# Substitutions in a nanobody designed against prephenate dehydrogenase

Target, a gammaproteobacterial prephenate dehydrogenase or possibly one domain of it: MSATVSKQLVDNISIILKKSLAADATLADLRKNKQASFEAIFKADAGFKCSANTFQPYVEEVANDLIFWQKTSDQQTLIDTVKKIEKLFTVLANFENSATVTH

Starting nanobody (VHH, 123 residues): EVKLVESGGGLVQPGGSLRLSCAASGGSIRYDEMGWYRQTPGKQRDLVADIFPTGIEIYGDSVKGRFTISRDNTKNTVYLQMNSLKPEDTAVYYCARDTLKGVRSSVSSIDYWGQGTQVTVSS

The predicted pose of the binder on its target:
Amino acid sequence: MSATVSKQLVDNISIILKKSLAADATLADLRKNKQASFEAIFKADAGFKCSANTFQPYVEEVANDLIFWQKTSDQQTLIDTVKKIEKLFTVLANFENSATVTH
Amino acid sequence: EVKLVESGGGLVQPGGSLRLSCAASGGSIRYDEMGWYRQTPGKQRDLVADIFPTGIEIYGDSVKGRFTISRDNTKNTVYLQMNSLKPEDTAVYYCARDTLKGVRSSVSSIDYWGQGTQVTVSS
Repeated sequence: MSATVSKQLVDNISIILKKSLAADATLADLRKNKQASFEAIFKADAGFKCSANTFQPYVEEVANDLIFWQKTSDQQTLIDTVKKIEKLFTVLANFENSATVTH
Repeated sequence: EVKLVESGGGLVQPGGSLRLSCAASGGSIRYDEMGWYRQTPGKQRDLVADIFPTGIEIYGDSVKGRFTISRDNTKNTVYLQMNSLKPEDTAVYYCARDTLKGVRSSVSSIDYWGQGTQVTVSS
């Protein structure tokens, strides 16, 4: 197991967690005002096992995947975890850009 | 149109070095997963190296410590530096690109492949 890759994953998940907390707070406000209507952040075929209308469950899944990889050193788990992190960065960035247009 | 063009393959002695290049067209690779795979006749393509937009690099076990993947976004090009080459590294090397765009699409496939470049390590 590479200590450098493990540190990179922890650092990236920490960034995503912070962004997801802000995004979920904004989503709660948008839904309270009926300005957001989608049921899930990601489609079923995006590679996540969970399906949710908030970001938190997806971040939890990635954190659990990291723990699993740290225990097993399974290369496919590592690749899948990194892909999920990249997809979270993309969706969070798109959400942040869209949220700044409201009001 | 997206195309990936590999170059830099050839014949090299064991212990030698080669640098492969993959020039991409059809848009910036800045936000893409880029990788190198290799294939010997009768076998599946094996992962050699991946590089992600975050800068994370993943290597196959047999090349770890000997090969280095890198990207140059200004040239829209990905490189594979191959050092301490062994006869077992003989294969066709393919550049691979996953745009990671449309996060609501399939996660399981590479979007684009190059035509491949032959690397032969001959004692």

Residues are numbered sequentially along each chain, not by an antibody scheme, and all substitutions were in the binder. The site comprised the target's helical stretches Val5–Asn12 and Gln75–Phe89 and its Asp45–Phe48 loop. At the start, the binder's CDR2 covered a nonpolar patch around target Val82 and reached Glu86, while CDR1 and CDR3 each placed an acid beside target Lys83. All structures and outcomes here were predicted by computer, and none was confirmed by experiment.

Trial 1. Phe52→Met + Leu100→Phe + Arg104→Lys was applied to the starting design, the first incumbent. Phe52 in CDR2 had rested on target Val82, Lys83 and Glu86. In CDR3, Leu100 had met target Glu86, and Arg104 had grazed target Ala40, Ile41, Lys43 and Asp45. The variant ranked far lower and could not be placed reliably. Flexible methionine may have been a poor replacement for a flat ring, but its effect was not isolated.

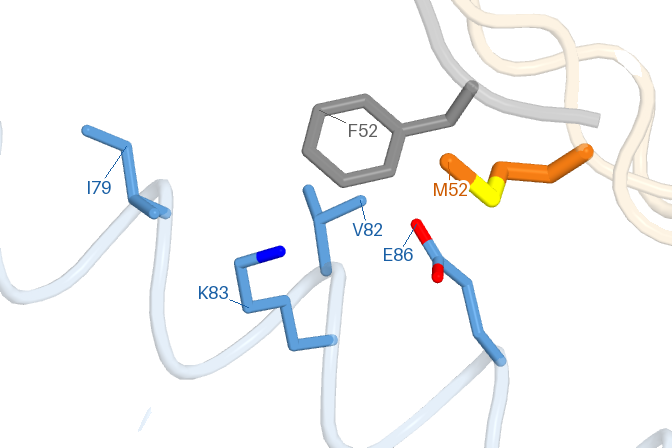
Phe52→Met beside target Val82, Lys83 and Glu86, with the old side chain gray, the new one orange and target residues blue. The close-ups each come from a single predicted structure, whose polar contacts are dashed; some don't hold up in repeat predictions, and the text doesn't count them.

Trial 2. Phe52→Asp + Asp98→Phe + Arg104→His changed the same ring and arginine, along with the CDR3 aspartate salt-bridged to target Lys83. Computed binding went down sharply, leaving no dependable pose. A charge beside target Val82 and the loss of the salt bridge were both plausible costs.

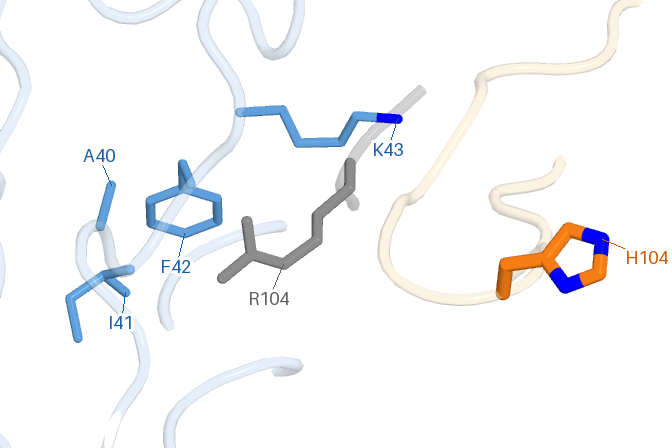
Arg104→His, laid onto the incumbent's pose, near target Ala40, Ile41 and Lys43.

Trial 3. Asp50→Val + Gly55→Ser + Val107→Ile involved two loops. In CDR2, Asp50 had no consistent contact and Gly55 had brushed target Gln8, while Val107 in CDR3 had lain against target Ala46. The set was computed to be strongly unfavorable, and its placement was uncertain. The sparse original contacts did not explain so large a loss.

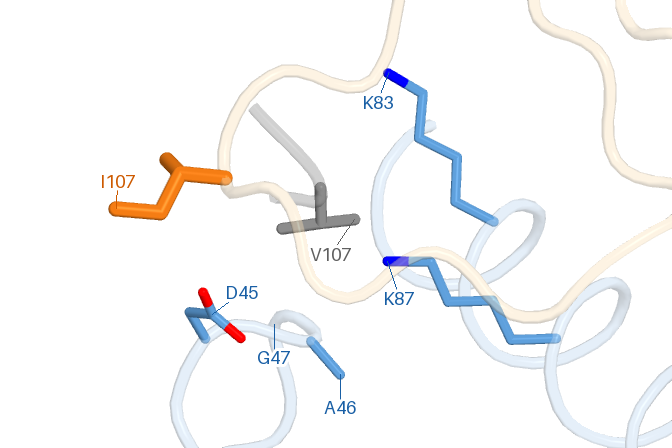
Val107→Ile near target Asp45, Ala46 and Gly47.

Trial 4. Glu57→Ser + Ile58→Glu + Ser106→Ile included the CDR2 isoleucine seated on target Leu78, Ile79 and Val82. Glu57 had only skimmed target Val5, and Ser106 target Asp45 and Lys87. This design ranked far below the incumbent, with no reliable interface. A carboxylate on that nonpolar patch would shed water without gaining a partner, which may have contributed.

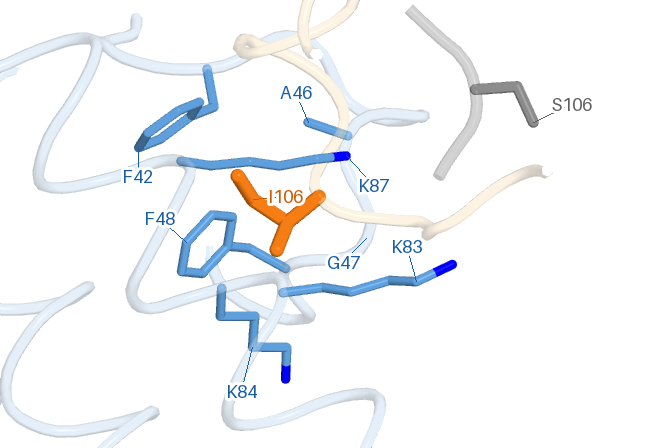
Ser106→Ile, overlaid on the incumbent's pose, near target Ala46, Phe48, Lys83 and Lys87.

Trial 5. Pro53→Gly + Thr54→Asp + Ile58→Leu lay entirely in CDR2. Pro53 had leaned on target Glu86, and Ile58 on the nonpolar patch. Thr54 had touched target Phe89 and hydrogen-bonded to Glu86 through both backbone and side chain. Computed binding fell steeply, and the pose was unresolved. Aspartate may have repelled target Glu86, and glycine may have loosened the loop.

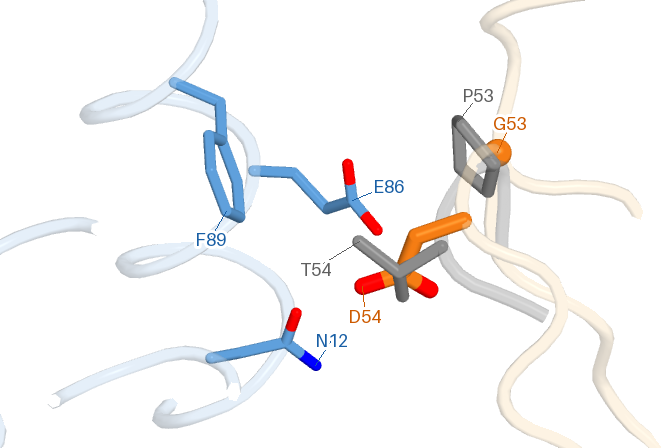
Pro53→Gly + Thr54→Asp, laid onto the incumbent's pose, with target Asn12, Glu86 and Phe89.

Trial 6. Arg104→Thr + Ser105→Thr replaced two CDR3 residues that had made glancing contacts around target Asp45. The pair was computed to be unfavorable and gave no trustworthy pose. Adjacent β-branched residues might have altered the loop's shape, but the contacts offered no clear cause.

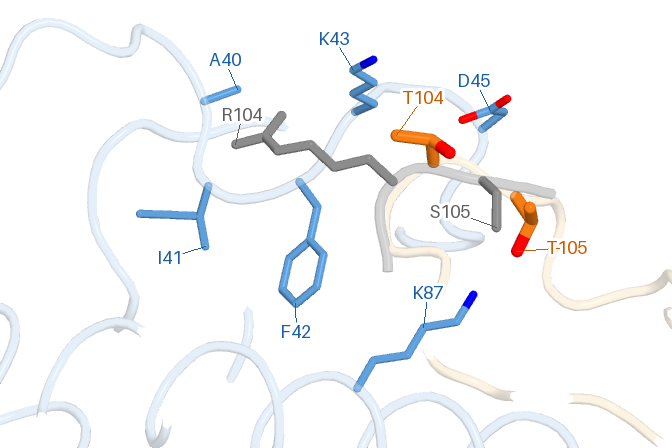
Arg104→Thr + Ser105→Thr near target Lys43, Asp45 and Lys87.

Trial 7. Glu33→Tyr + Ile58→Met altered the CDR1 glutamate salt-bridged to target Lys83 and the isoleucine on the nonpolar patch. The result ranked far lower, and its contacts could not be assigned. Either a bulky ring at 33 or a looser fit at 58 could have been responsible, so the salt bridge was not shown to be necessary.

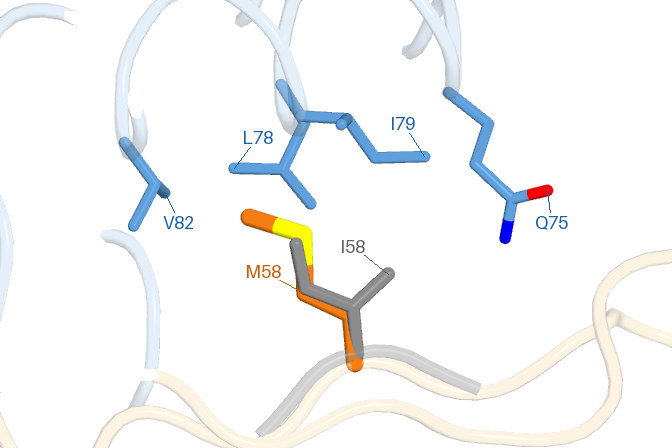
Ile58→Met, overlaid on the incumbent's pose, with target Gln75, Leu78, Ile79 and Val82.

Trial 8. Glu57→Trp + Arg104→Asp changed residues in faint contact with target Val5 and the stretch around target Asp45, respectively. Computed binding went far down, with no credible placement. Aspartate may have repelled target Asp45, although the bulk of tryptophan was an equally open explanation.

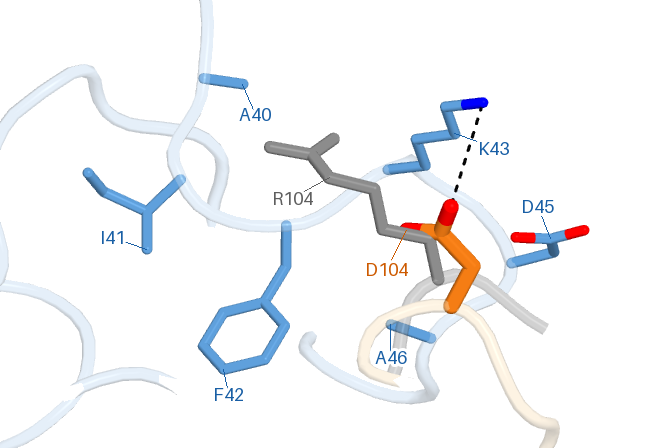
Arg104→Asp near target Ile41, Lys43 and Asp45.

Trial 9. Thr54→Ala + Ile58→Leu + Ser106→Gly affected the hydroxyl bonded to target Glu86, the isoleucine over target Ile79, and a marginal CDR3 serine. The combination was computed to be highly unfavorable, and the pose was doubtful. Every set replacing Ile58 had ranked far lower, suggesting that its shape mattered, though it was never changed alone.

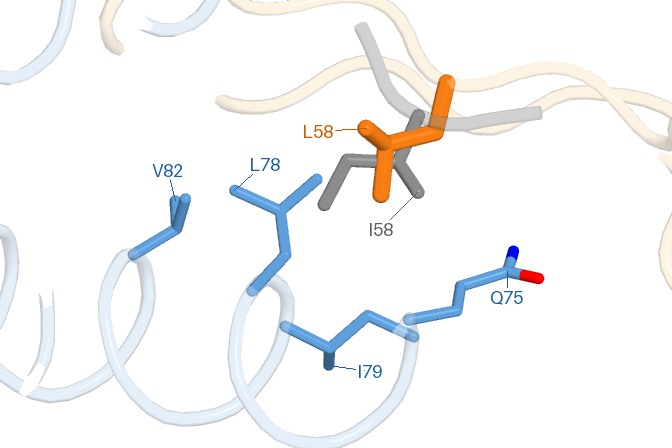
Ile58→Leu against target Leu78, Ile79 and Val82.

Trial 10. Gly102→Lys + Arg104→Thr + Ser105→Arg was confined to CDR3. Gly102 had lacked a steady partner, the other two had grazed target Asp45, and Ser105 also Ala46 and Lys87. The variant ranked lower and was not placed with confidence. Added positive charge near target Lys87 was one possible cost, and Thr104, shared with trial 6, was another.

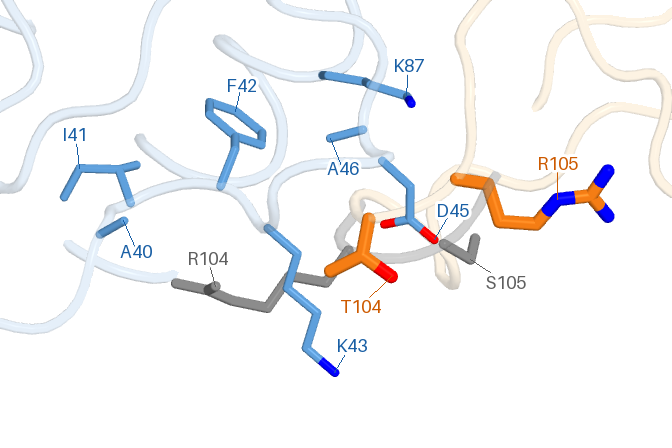
Arg104→Thr + Ser105→Arg near target Lys43, Asp45 and Lys87.

Trial 11. Thr54→Lys + Val103→Ser replaced the threonine bonded to target Glu86 and a CDR3 valine that had scarcely reached target Ala46 and Val91. Computed binding went up, and this design became the incumbent. Lys54 lacked threonine's side-chain hydrogen bond but kept the backbone bond to target Glu86 and the packing against Glu86 and Phe89. Ser103 hydrogen-bonded to target Lys87, while binder Leu47 and Leu100 gained contacts with target Gln75 and Lys83, respectively. These additions, or a positive charge near target Glu86, may have supplied the gain.

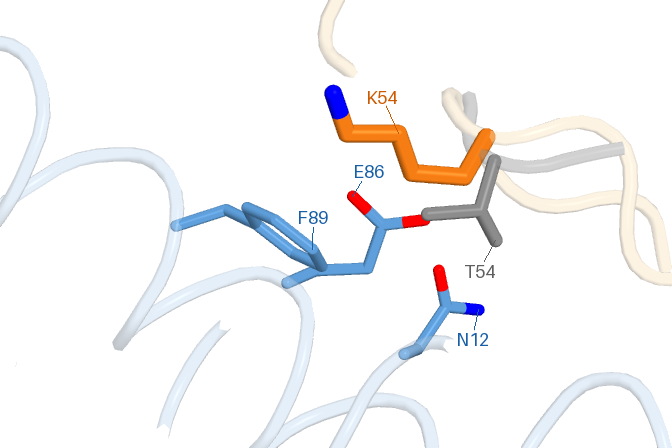
Thr54→Lys with target Asn12, Glu86 and Phe89.

Trial 12. Phe52→Trp + Lys54→Phe + Ser106→Asn changed two residues lying against target Glu86 and a serine that now brushed target Gln76 and Asp80. It ranked far below the new incumbent, without a dependable pose. Two large aromatics may have crowded CDR2 against the helix.

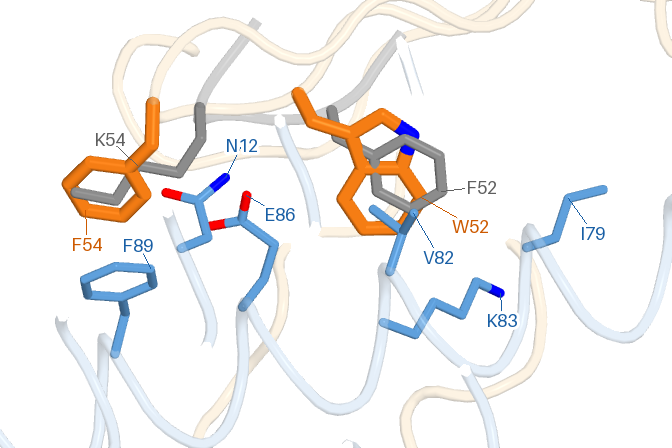
Phe52→Trp + Lys54→Phe with target Val82, Lys83, Glu86 and Phe89.

Trial 13. Glu33→Arg + Gly102→Tyr + Ser103→Val spanned CDR1 and CDR3. Glu33 had paired with target Lys83, Gly102 had skimmed target Asp45, and Ser103 had bonded to target Lys87. The set was computed to be favorable and was carried forward. Tyr102 lay against target Asp45 and made a backbone hydrogen bond to Lys83. The restored Val103 bonded backbone to backbone with target Ala46 and nestled among Gly47, Lys83, Lys84 and Lys87. New hydrogen bonds also joined binder Leu100 to target Lys87, and binder Ser105 to target Asp80. Because Val103 had done little at the start, the other substitutions probably helped reseat CDR3. That may have outweighed the like charge that Arg33 brought close to target Lys83.

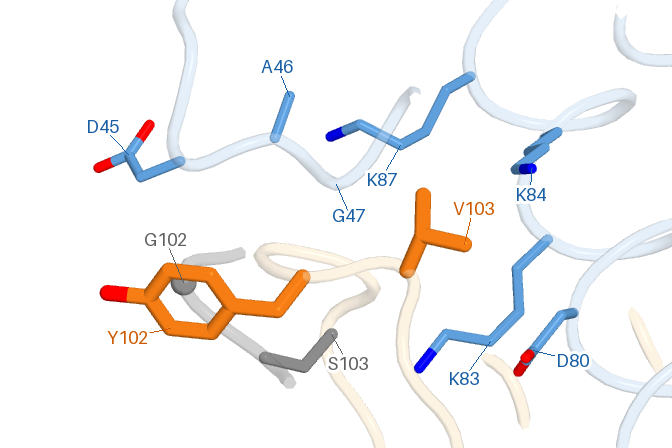
Gly102→Tyr + Ser103→Val, with the old binder laid onto the new pose, near target Asp45, Ala46, Lys83 and Lys87.

Trial 14. Arg30→Ser + Tyr31→Thr + Lys54→Thr involved two CDR1 residues without stable contacts and the lysine on target Glu86 and Phe89. The variant ranked higher and became the incumbent. Ser30 and Thr31 found no steady partners either, while Thr54 regained its side-chain hydrogen bond to target Glu86. That bond was a plausible contributor, but indirect CDR1 effects could not be excluded, and trial 11 had improved while losing it.

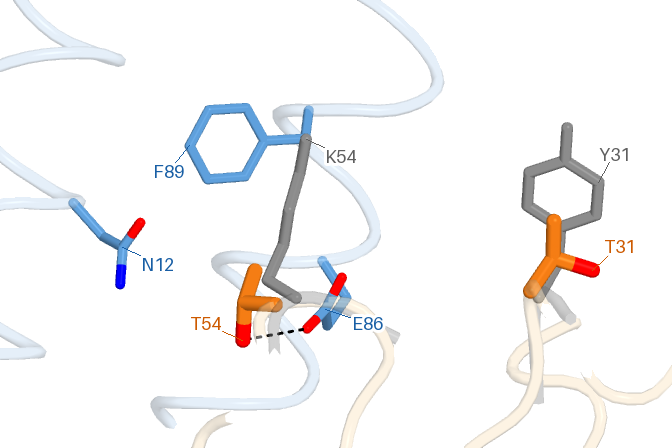
Tyr31→Thr + Lys54→Thr, shown with target Asn12, Glu86 and Phe89.

Trial 15. Ile56→Pro + Asp98→Gly + Arg104→His changed the CDR2 isoleucine on target Gln8 and Val82, the aspartate paired with target Lys83, and an arginine grazing target Ala46 and Gly47. Computed binding dropped heavily, and no reliable complex emerged. Proline may have distorted CDR2, and glycine could not have kept the salt bridge.

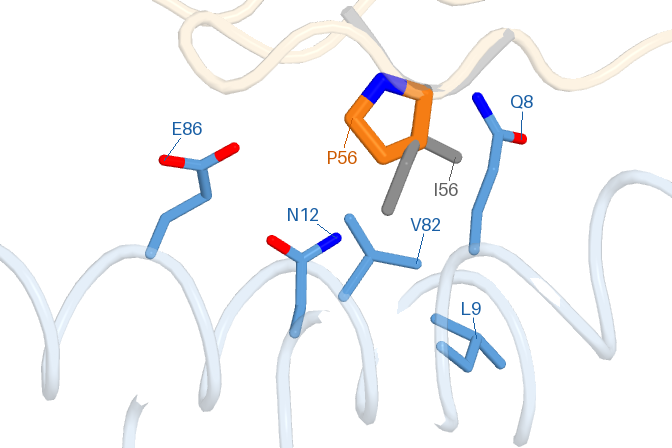
Ile56→Pro, laid onto the incumbent's pose, near target Gln8, Leu9 and Val82.

Trial 16. Pro53→Tyr + Ile56→Gln + Val107→His replaced the proline on target Glu86, the isoleucine on target Gln8 and Val82, and a valine that no longer held a contact. The design ranked far lower. Yet Tyr53 hydrogen-bonded to target Glu86 and Thr90, and Gln56 bonded to target Gln8 while touching Leu9 and Val82. His107 had no steady partner, and binder Leu100 lost its contact with target Glu86. The added bonds may not have repaid the loss of proline's rigidity or the placement of an amide on nonpolar surface.

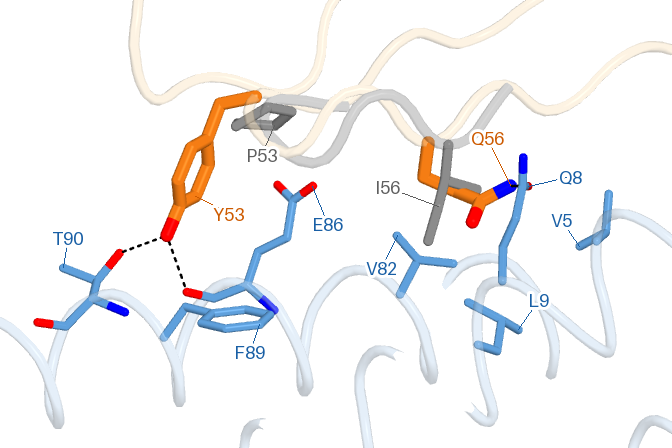
Pro53→Tyr + Ile56→Gln with target Gln8, Val82, Glu86 and Thr90.

The best design was that of trial 14, which ranked far above the start. Positions 54 and 103 had returned to their original residues, leaving Arg30→Ser + Tyr31→Thr + Glu33→Arg + Gly102→Tyr as the net change. Its interface was predicted with confidence, although it lacked the Tyr102 and Ser105 hydrogen bonds seen in trial 13.

Final nanobody: EVKLVESGGGLVQPGGSLRLSCAASGGSISTDRMGWYRQTPGKQRDLVADIFPTGIEIYGDSVKGRFTISRDNTKNTVYLQMNSLKPEDTAVYYCARDTLKYVRSSVSSIDYWGQGTQVTVSS

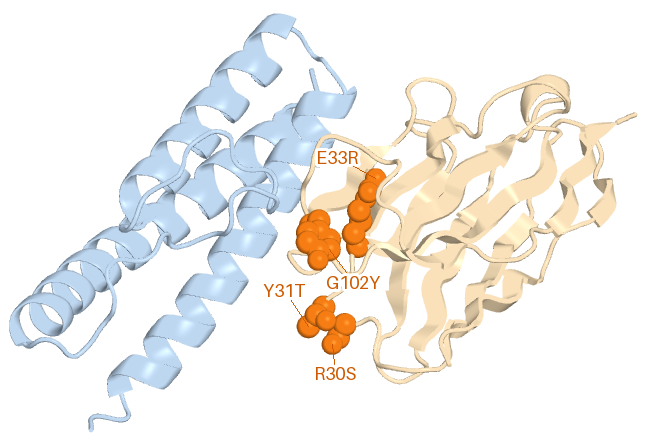
The final complex, with the target pale blue, the binder pale orange and side chains that differ from the start as orange spheres.

For this target, the predictions favored a largely nonpolar CDR2 fitted against the helices. Binder Phe52 and Ile56 covered target Val82, and binder Ile58 rested on target Gln75, Leu78 and Ile79. A rigid Pro53 and a small, hydroxyl-bearing Thr54 met target Glu86, while the backbone of Tyr59 bonded to target Gln75.

In CDR3, they favored an acid at 98 and a hydroxyl at 109 facing target Lys83, backbone bonds from Leu100 and Lys101 to target Lys87, and an aromatic Tyr102 against target Asp45. A compact Val103 fitted between the target's loop and its lysine-rich helix. An acid at binder position 33 was dispensable.

The predictions disfavored sets that put acids at binder positions 52, 54 or 58, or that replaced Phe52, Pro53, Ile56, Ile58 or Asp98, sometimes even with similar residues. Sets replacing Arg104 also ranked lower despite its faint contacts. No substitution was tested alone, so these preferences describe combinations more firmly than individual residues.